# Swapping side chains on a minibinder against GemA

The surface this binder covered was a mostly helical patch of the regulatory protein GemA from Bacillales, where aromatic and aliphatic side chains lay among lysines and arginines. All structures and binding effects described here were computed, and would need experiments to confirm them.

Target sequence: MTVVKKIWAIARDIGMEREDIYSVLLRETGKDSMRKCSQKELERVLLSLRAVQGHRDARSNKATKKQLWKIEQLEQQLNWQSEPQRLQGFLKKYYKVERVEWLTSKQAWRLIESLKKLLEKENSNG

Starting binder, 63 residues: SEELMTDDDKIFFKYMLLSTLESFPVSDEDKKEIQEFLDDPDATVKEAREFMEYLDEKYYDNQ

Predicted complex (target, then binder):
Amino acid sequence: MTVVKKIWAIARDIGMEREDIYSVLLRETGKDSMRKCSQKELERVLLSLRAVQGHRDARSNKATKKQLWKIEQLEQQLNWQSEPQRLQGFLKKYYKVERVEWLTSKQAWRLIESLKKLLEKENSNG
Amino acid sequence: SEELMTDDDKIFFKYMLLSTLESFPVSDEDKKEIQEFLDDPDATVKEAREFMEYLDEKYYDNQ
Repeated sequence: MTVVKKIWAIARDIGMEREDIYSVLLRETGKDSMRKCSQKELERVLLSLRAVQGHRDARSNKATKKQLWKIEQLEQQLNWQSEPQRLQGFLKKYYKVERVEWLTSKQAWRLIESLKKLLEKENSNG
Repeated sequence: SEELMTDDDKIFFKYMLLSTLESFPVSDEDKKEIQEFLDDPDATVKEAREFMEYLDEKYYDNQ
């Protein structure tokens, strides 16, 4: 499949109109036509659209309410409510999110498992 | 410009990696890589993020 065909396929998948695609093209390449673009320029447009597509897919996989509740319970059991910057710093640094609610389900799962292990160790050091 | 992991970061990441070992049938090669990562005093935040993404793609996403 050509790069141009891939661009239009992704545009269709994410619901971009023709005007939106030409705005992206102008922003990324300075040109108003794909026919004027080099292969490298078209690949740059493709990467931009794949980034938008990836953002949409990440939102559809958000942490569940049950996961968010569990994270809150684990923070409470760890007594981290007095040190909120501890978790927030980790989220910002490693997941690039400011709030727990913005985690994906996979990220939330990993965080929950990490906190369970940490709690287990703190209880055994008791 | 490469940010090193803090001691708190390493503790979080250690337990994340241990949970991976318990949750998935991790290959012997990857077990060695995990141990080497945990022993690396110069591991950066970027390296930790990339290693986490590698393990997620190989084991979590392919269930």

Each variant was made from the baseline, meaning the best design so far, and compared with it. Swapped positions always refer to the binder. The starting design had no reliably modelled placement on GemA.

## 1. Positions 11 and 49

Predicted affinity for I to V at position 11 plus R to Y at position 49: compromised. The swaps trimmed a hydrophobic side chain in helix 1 and removed a positive charge from helix 3. Neither design docked convincingly, so contacts could not explain the loss.

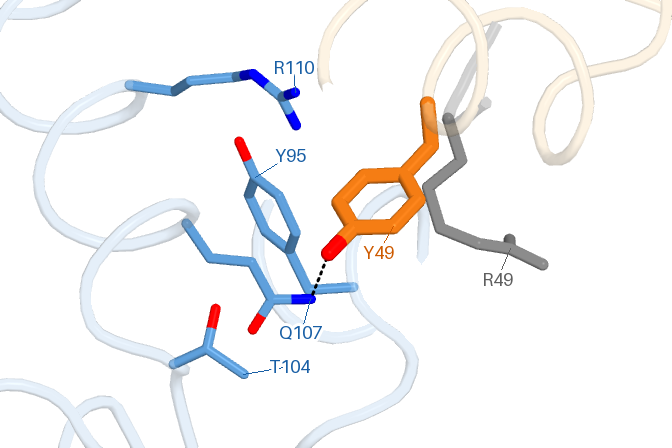
R to Y at position 49, with the old side chain gray, the new one orange, and target Y95, T104, Q107 and R110 blue. Dashes in these pictures mark polar contacts in a single prediction; some don't hold up in repeat predictions, and the text doesn't count them.

## 2. Position 49

In the modelled complex, R to H at position 49 was an affinity-reducing change. Histidine is shorter than arginine and mostly neutral, but the helix 3 residue had no dependable partners before or after.

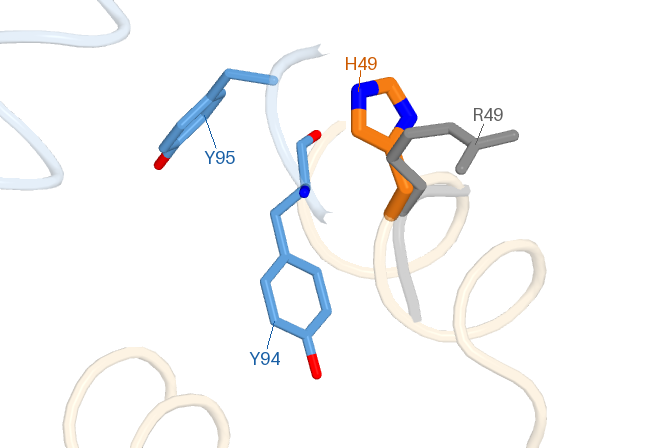
R to H at position 49, with target Y94 and Y95.

## 3. Position 56

With D to W at position 56, predicted binding came out weaker than for the baseline. A small acid in helix 3 became a bulky aromatic, and the binder's placement remained uncertain.

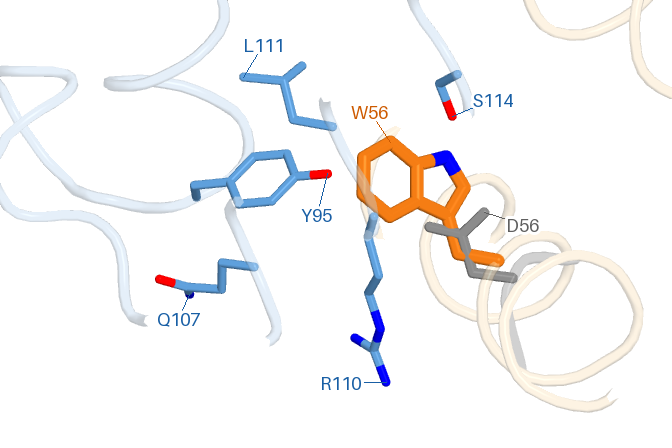
D to W at position 56, with target Y95, Q107, R110, L111 and S114.

## 4. Positions 12 and 56

Computed affinity was compromised by F to M at position 12 with D to Y at position 56. Helix 1 lost a ring while helix 3 traded a charge for one. Their effects could not be separated, and no trustworthy interface emerged.

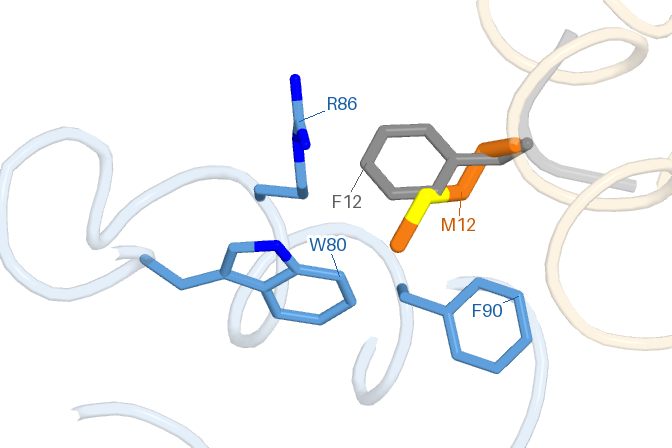
F to M at position 12, with target W80, R86 and F90.

## 5. Positions 24 and 55

The variant with F to A at position 24 and L to E at position 55 was predicted to reduce affinity. Both swaps removed hydrophobic surface, from a loop and helix 3 respectively. That can cost folding or binding, but the uncertain complex supported no specific explanation.

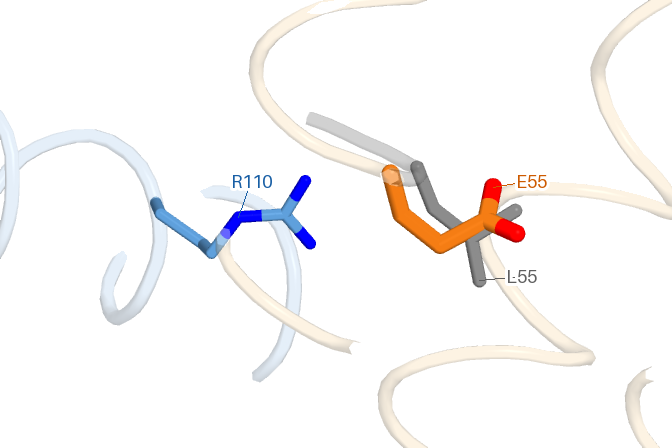
L to E at position 55, with target R110.

## 6. Position 15

With Y to Q at position 15, modelled binding was weaker than the baseline's. A flexible amide replaced an aromatic ring in helix 1, and the docking stayed unresolved.

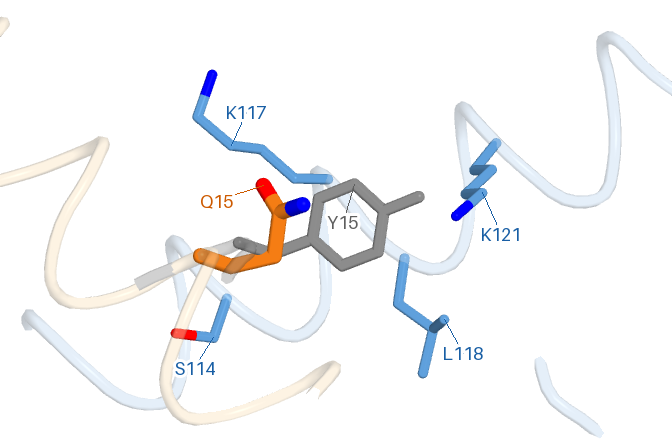
Y to Q at position 15, with target S114, K117, L118 and K121.

## 7. Position 52

Expected affinity for M to W at position 52: compromised. Tryptophan is larger and less adaptable than methionine, though without a credible binding geometry there was no telling whether it crowded this part of helix 3.

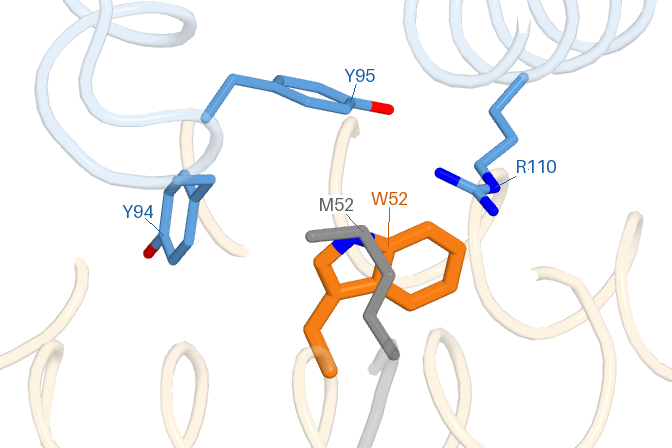
M to W at position 52, with target Y94, Y95 and R110.

## 8. Positions 9 and 20

Combining D to S at position 9 with T to S at position 20 was computed to be affinity-reducing. Helix 1 gave up a negative charge and a methyl group. Again, no contacts were reliable enough to interpret.

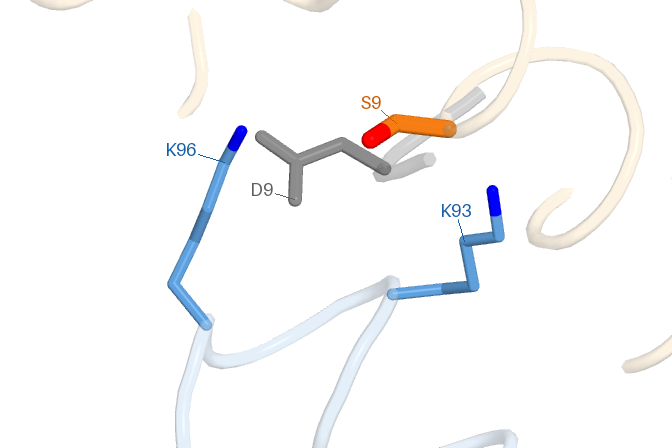
D to S at position 9, with target K93 and K96.

## 9. Positions 52 and 55

With M to Y at position 52 and L to D at position 55, predicted binding fell below the baseline. Aspartate is a poor helix former and might have unsettled helix 3, but the placement was too doubtful to offer evidence. The starting design remained the baseline.

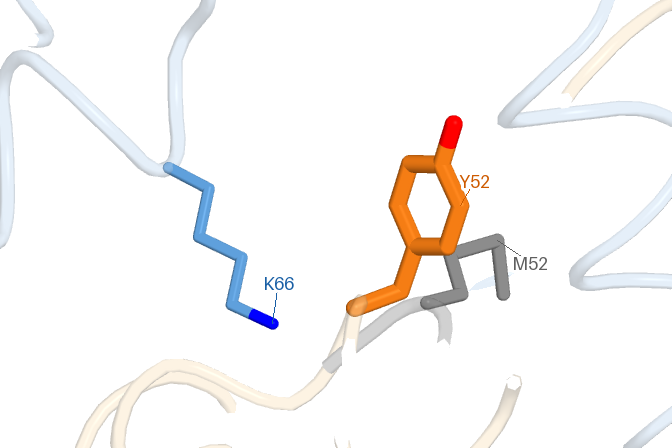
M to Y at position 52, with target K66.

## 10. Positions 15 and 45

Predicted affinity for Y to L at position 15 plus V to Y at position 45: greatly improved. The binder now adopted a well-defined position. Its L15, in helix 1, lay against target S114, K117 and L118, while its Y45, in helix 3, rested on target K93 and Y94.

Tyrosine reaches farther than valine and offers a flat face to a lysine's carbon chain or another ring, which plausibly suited that site. This variant alone could not divide the credit, and both swaps entered the baseline.

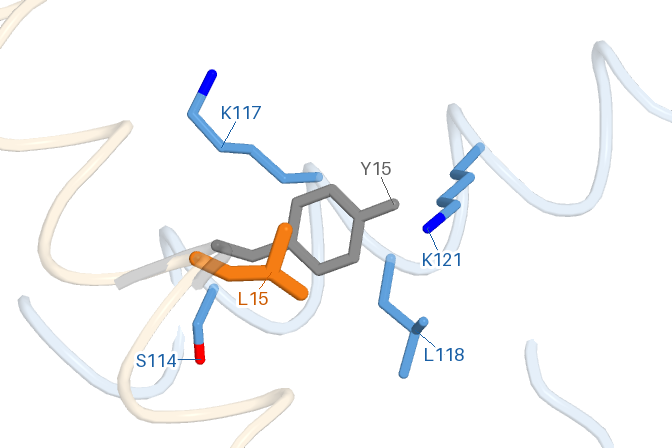
Y to L at position 15, with target S114, K117, L118 and K121.

## 11. Positions 6 and 45

In the modelled complex, T to Q at position 6 with Y to A at position 45 was a strongly affinity-reducing change. The binder's loop residue T6 had only grazed target K93, whereas Y45 had leaned on both K93 and Y94. The variant no longer docked reliably. Losing the ring seemed the likelier cause, though it was not tested alone.

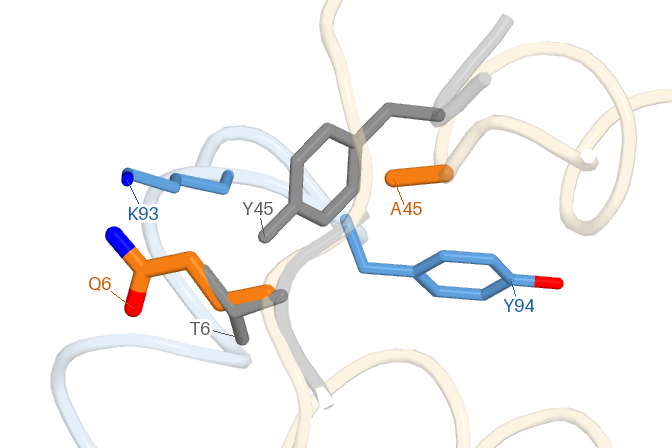
Y to A at position 45 and T to Q at position 6, with target K93 and Y94.

## 12. Position 56

With D to E at position 56, computed binding came out far weaker than for the baseline. In helix 3, D56 had sat against target K106 and formed a salt bridge with target R110. Glutamate kept the charge and added just one methylene, yet the defined placement vanished. This suggested that the site depended on aspartate's particular reach, and that charge alone was insufficient.

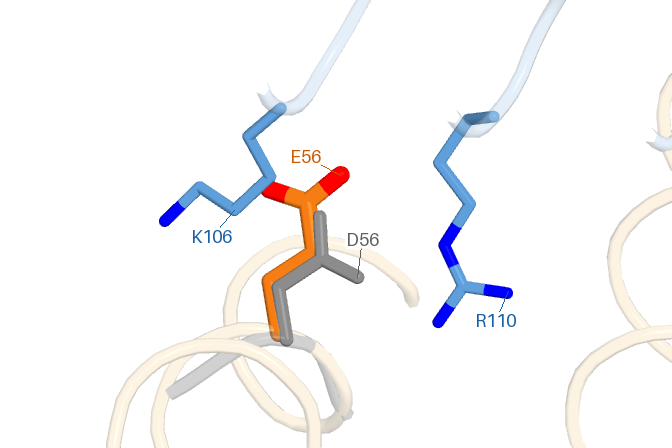
D to E at position 56, with target K106 and R110.

## 13. Position 15

Expected affinity was improved by L to Y at position 15. The restored tyrosine met the same target residues as leucine had: S114, K117 and L118. Elsewhere, binder I11 gained contact with target L118, and binder F13 lost contact with target Y94. A broad ring probably covered this patch better, consistent with glutamine's earlier loss here.

This became the baseline. It differed from the start only by V to Y at position 45, so that swap was sufficient for the large predicted gain.

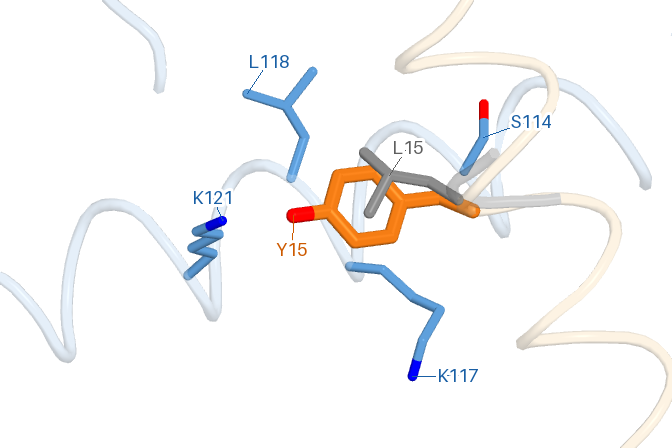
L to Y at position 15, with target S114, K117, L118 and K121.

## 14. Positions 8 and 49

The variant with D to M at position 8 and R to D at position 49 was predicted to reduce affinity sharply. Binder D8, in helix 1, had formed a salt bridge with target R86. Binder R49 had hydrogen-bonded to the backbone of target K93 and lain along Y94, despite the like charge of target K96 nearby.

An acid at position 49 might look attractive beside that lysine, but aspartate cannot donate arginine's hydrogen bond, and methionine cannot replace the salt bridge. Either loss could have explained why the docking became uncertain.

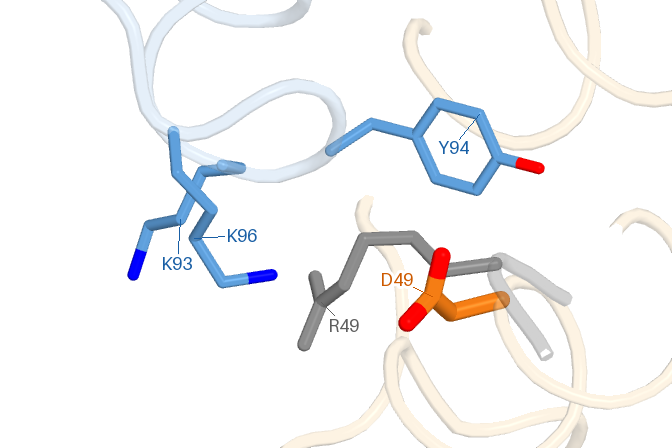
R to D at position 49, with target K93, Y94 and K96.

## 15. Positions 3 and 9

With E to Q at position 3 and D to I at position 9, modelled binding was weaker than the baseline's. The binder's loop residue E3 had made a salt bridge with target K93, while Q3 found no lasting partner. In helix 1, I9 kept aspartate's contact with target F90 and added K93 and Y94, and binder M16 also reached Y94.

However, binder D8 lost its packing and salt bridge with target R86, and binder F12 lost target L87. The added hydrophobic contact apparently did not repay those losses.

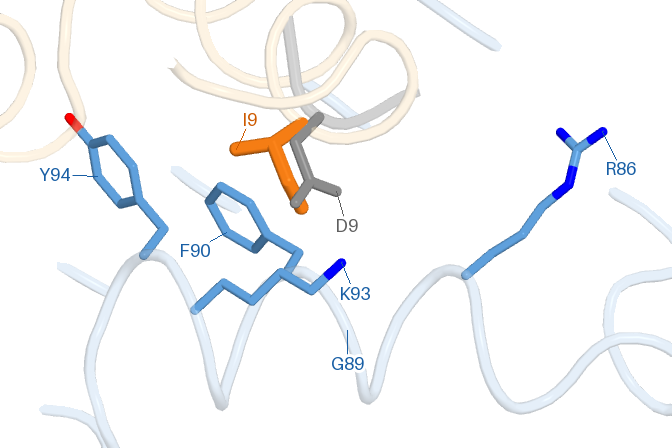
D to I at position 9, with target R86, G89, F90, K93 and Y94.

## 16. Positions 19 and 45

Computed affinity for S to T at position 19 plus Y to V at position 45: severely compromised. In helix 1, S19 had only brushed target W109, E113 and K117, whereas T19 settled against W109 and E113 and hydrogen-bonded to S114. Binder V45 still touched target K93 and Y94.

Binder M5 and D9 gained interactions in that same region, but D8, D9 and I11 lost packing on target R86, F90 and L118 respectively. These mixed changes did not explain so large a drop, although it agreed with the earlier evidence for tyrosine at position 45.

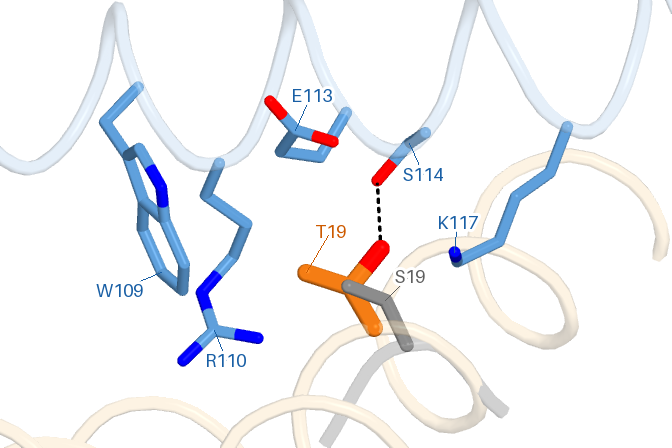
S to T at position 19, with target W109, R110, E113, S114 and K117.

## 17. Positions 7 and 12

In the modelled complex, D to E at position 7 with F to L at position 12 was an affinity-enhancing change. Both sat in helix 1, and neither acid at position 7 held a persistent target contact. F12 had touched target W80, L87, F90, L111 and L115. L12 kept W80 and F90, added R86, and made a backbone hydrogen bond with target S114.

Target R86 also gained a backbone hydrogen bond with binder D8 and a salt bridge with binder D9. Binder F13 regained target Y94, while binder I11 lost L118 and binder A48 lost its backbone hydrogen bond with Y94. The smaller leucine may have let the helix seat differently, but neither swap was isolated. Both were carried forward.

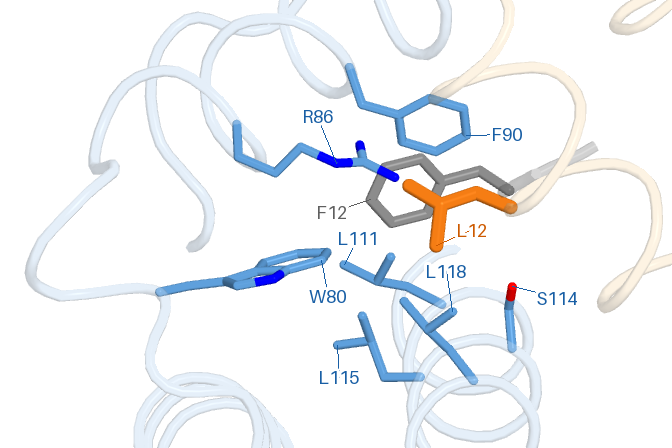
F to L at position 12, with target W80, R86, F90, L111, S114, L115 and L118.

## 18. Position 56

With D to G at position 56, predicted binding came out far weaker than for the baseline. Glycine removed the side chain that had met target K106 and paired with R110, and may also have loosened helix 3. The binder lost its defined placement, reinforcing the case for a short acid here.

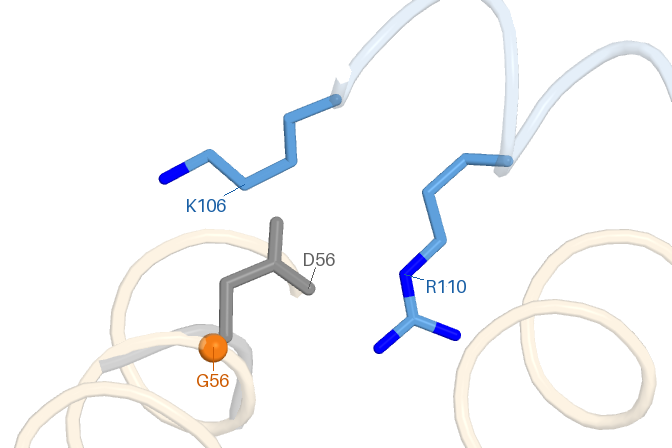
D to G at position 56, with target K106 and R110.

## The best design and what GemA favored

Variant 17 was the best overall, with far stronger predicted binding than the start. It carried D to E at position 7, F to L at position 12 and V to Y at position 45.

Final sequence: SEELMTEDDKILFKYMLLSTLESFPVSDEDKKEIQEFLDDPDATYKEAREFMEYLDEKYYDNQ

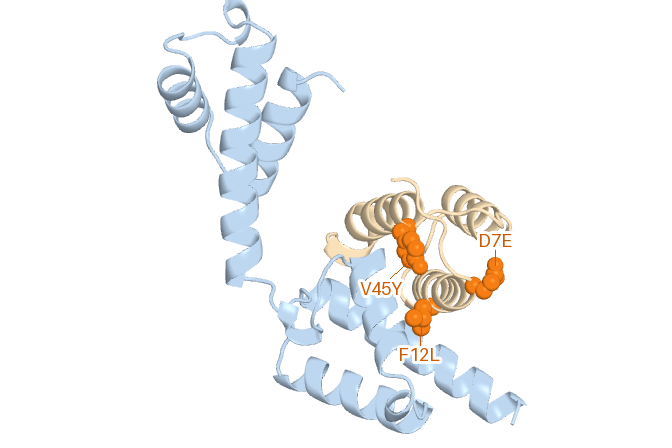
The whole final complex, with the target pale blue, the binder pale orange, and side chains that differ from the start as orange spheres.

The predictions favored tyrosine at binder position 45 against target K93 and Y94, tyrosine at 15 along target S114, K117, L118 and K121, and aspartate at 56 beside target K106 and R110. Hydrophobic contact also came from binder L12, on target W80 and F90, and binder M16, on target F90, Y95 and L111, although leucine was tested only alongside another swap and M16 was never varied.

Around these, the models favored acids facing GemA's positive charges: binder E3 with K93, D8 and D9 with R86, and the untested E22 and D61 with K117 and K106. They also favored keeping arginine at 49, which hydrogen-bonded to the target backbone. The changes to avoid, by these predictions, were shrinking either tyrosine, replacing D56 even with glutamate, and, on the less direct evidence of paired swaps, trading the acids near the N-terminus for neutral side chains.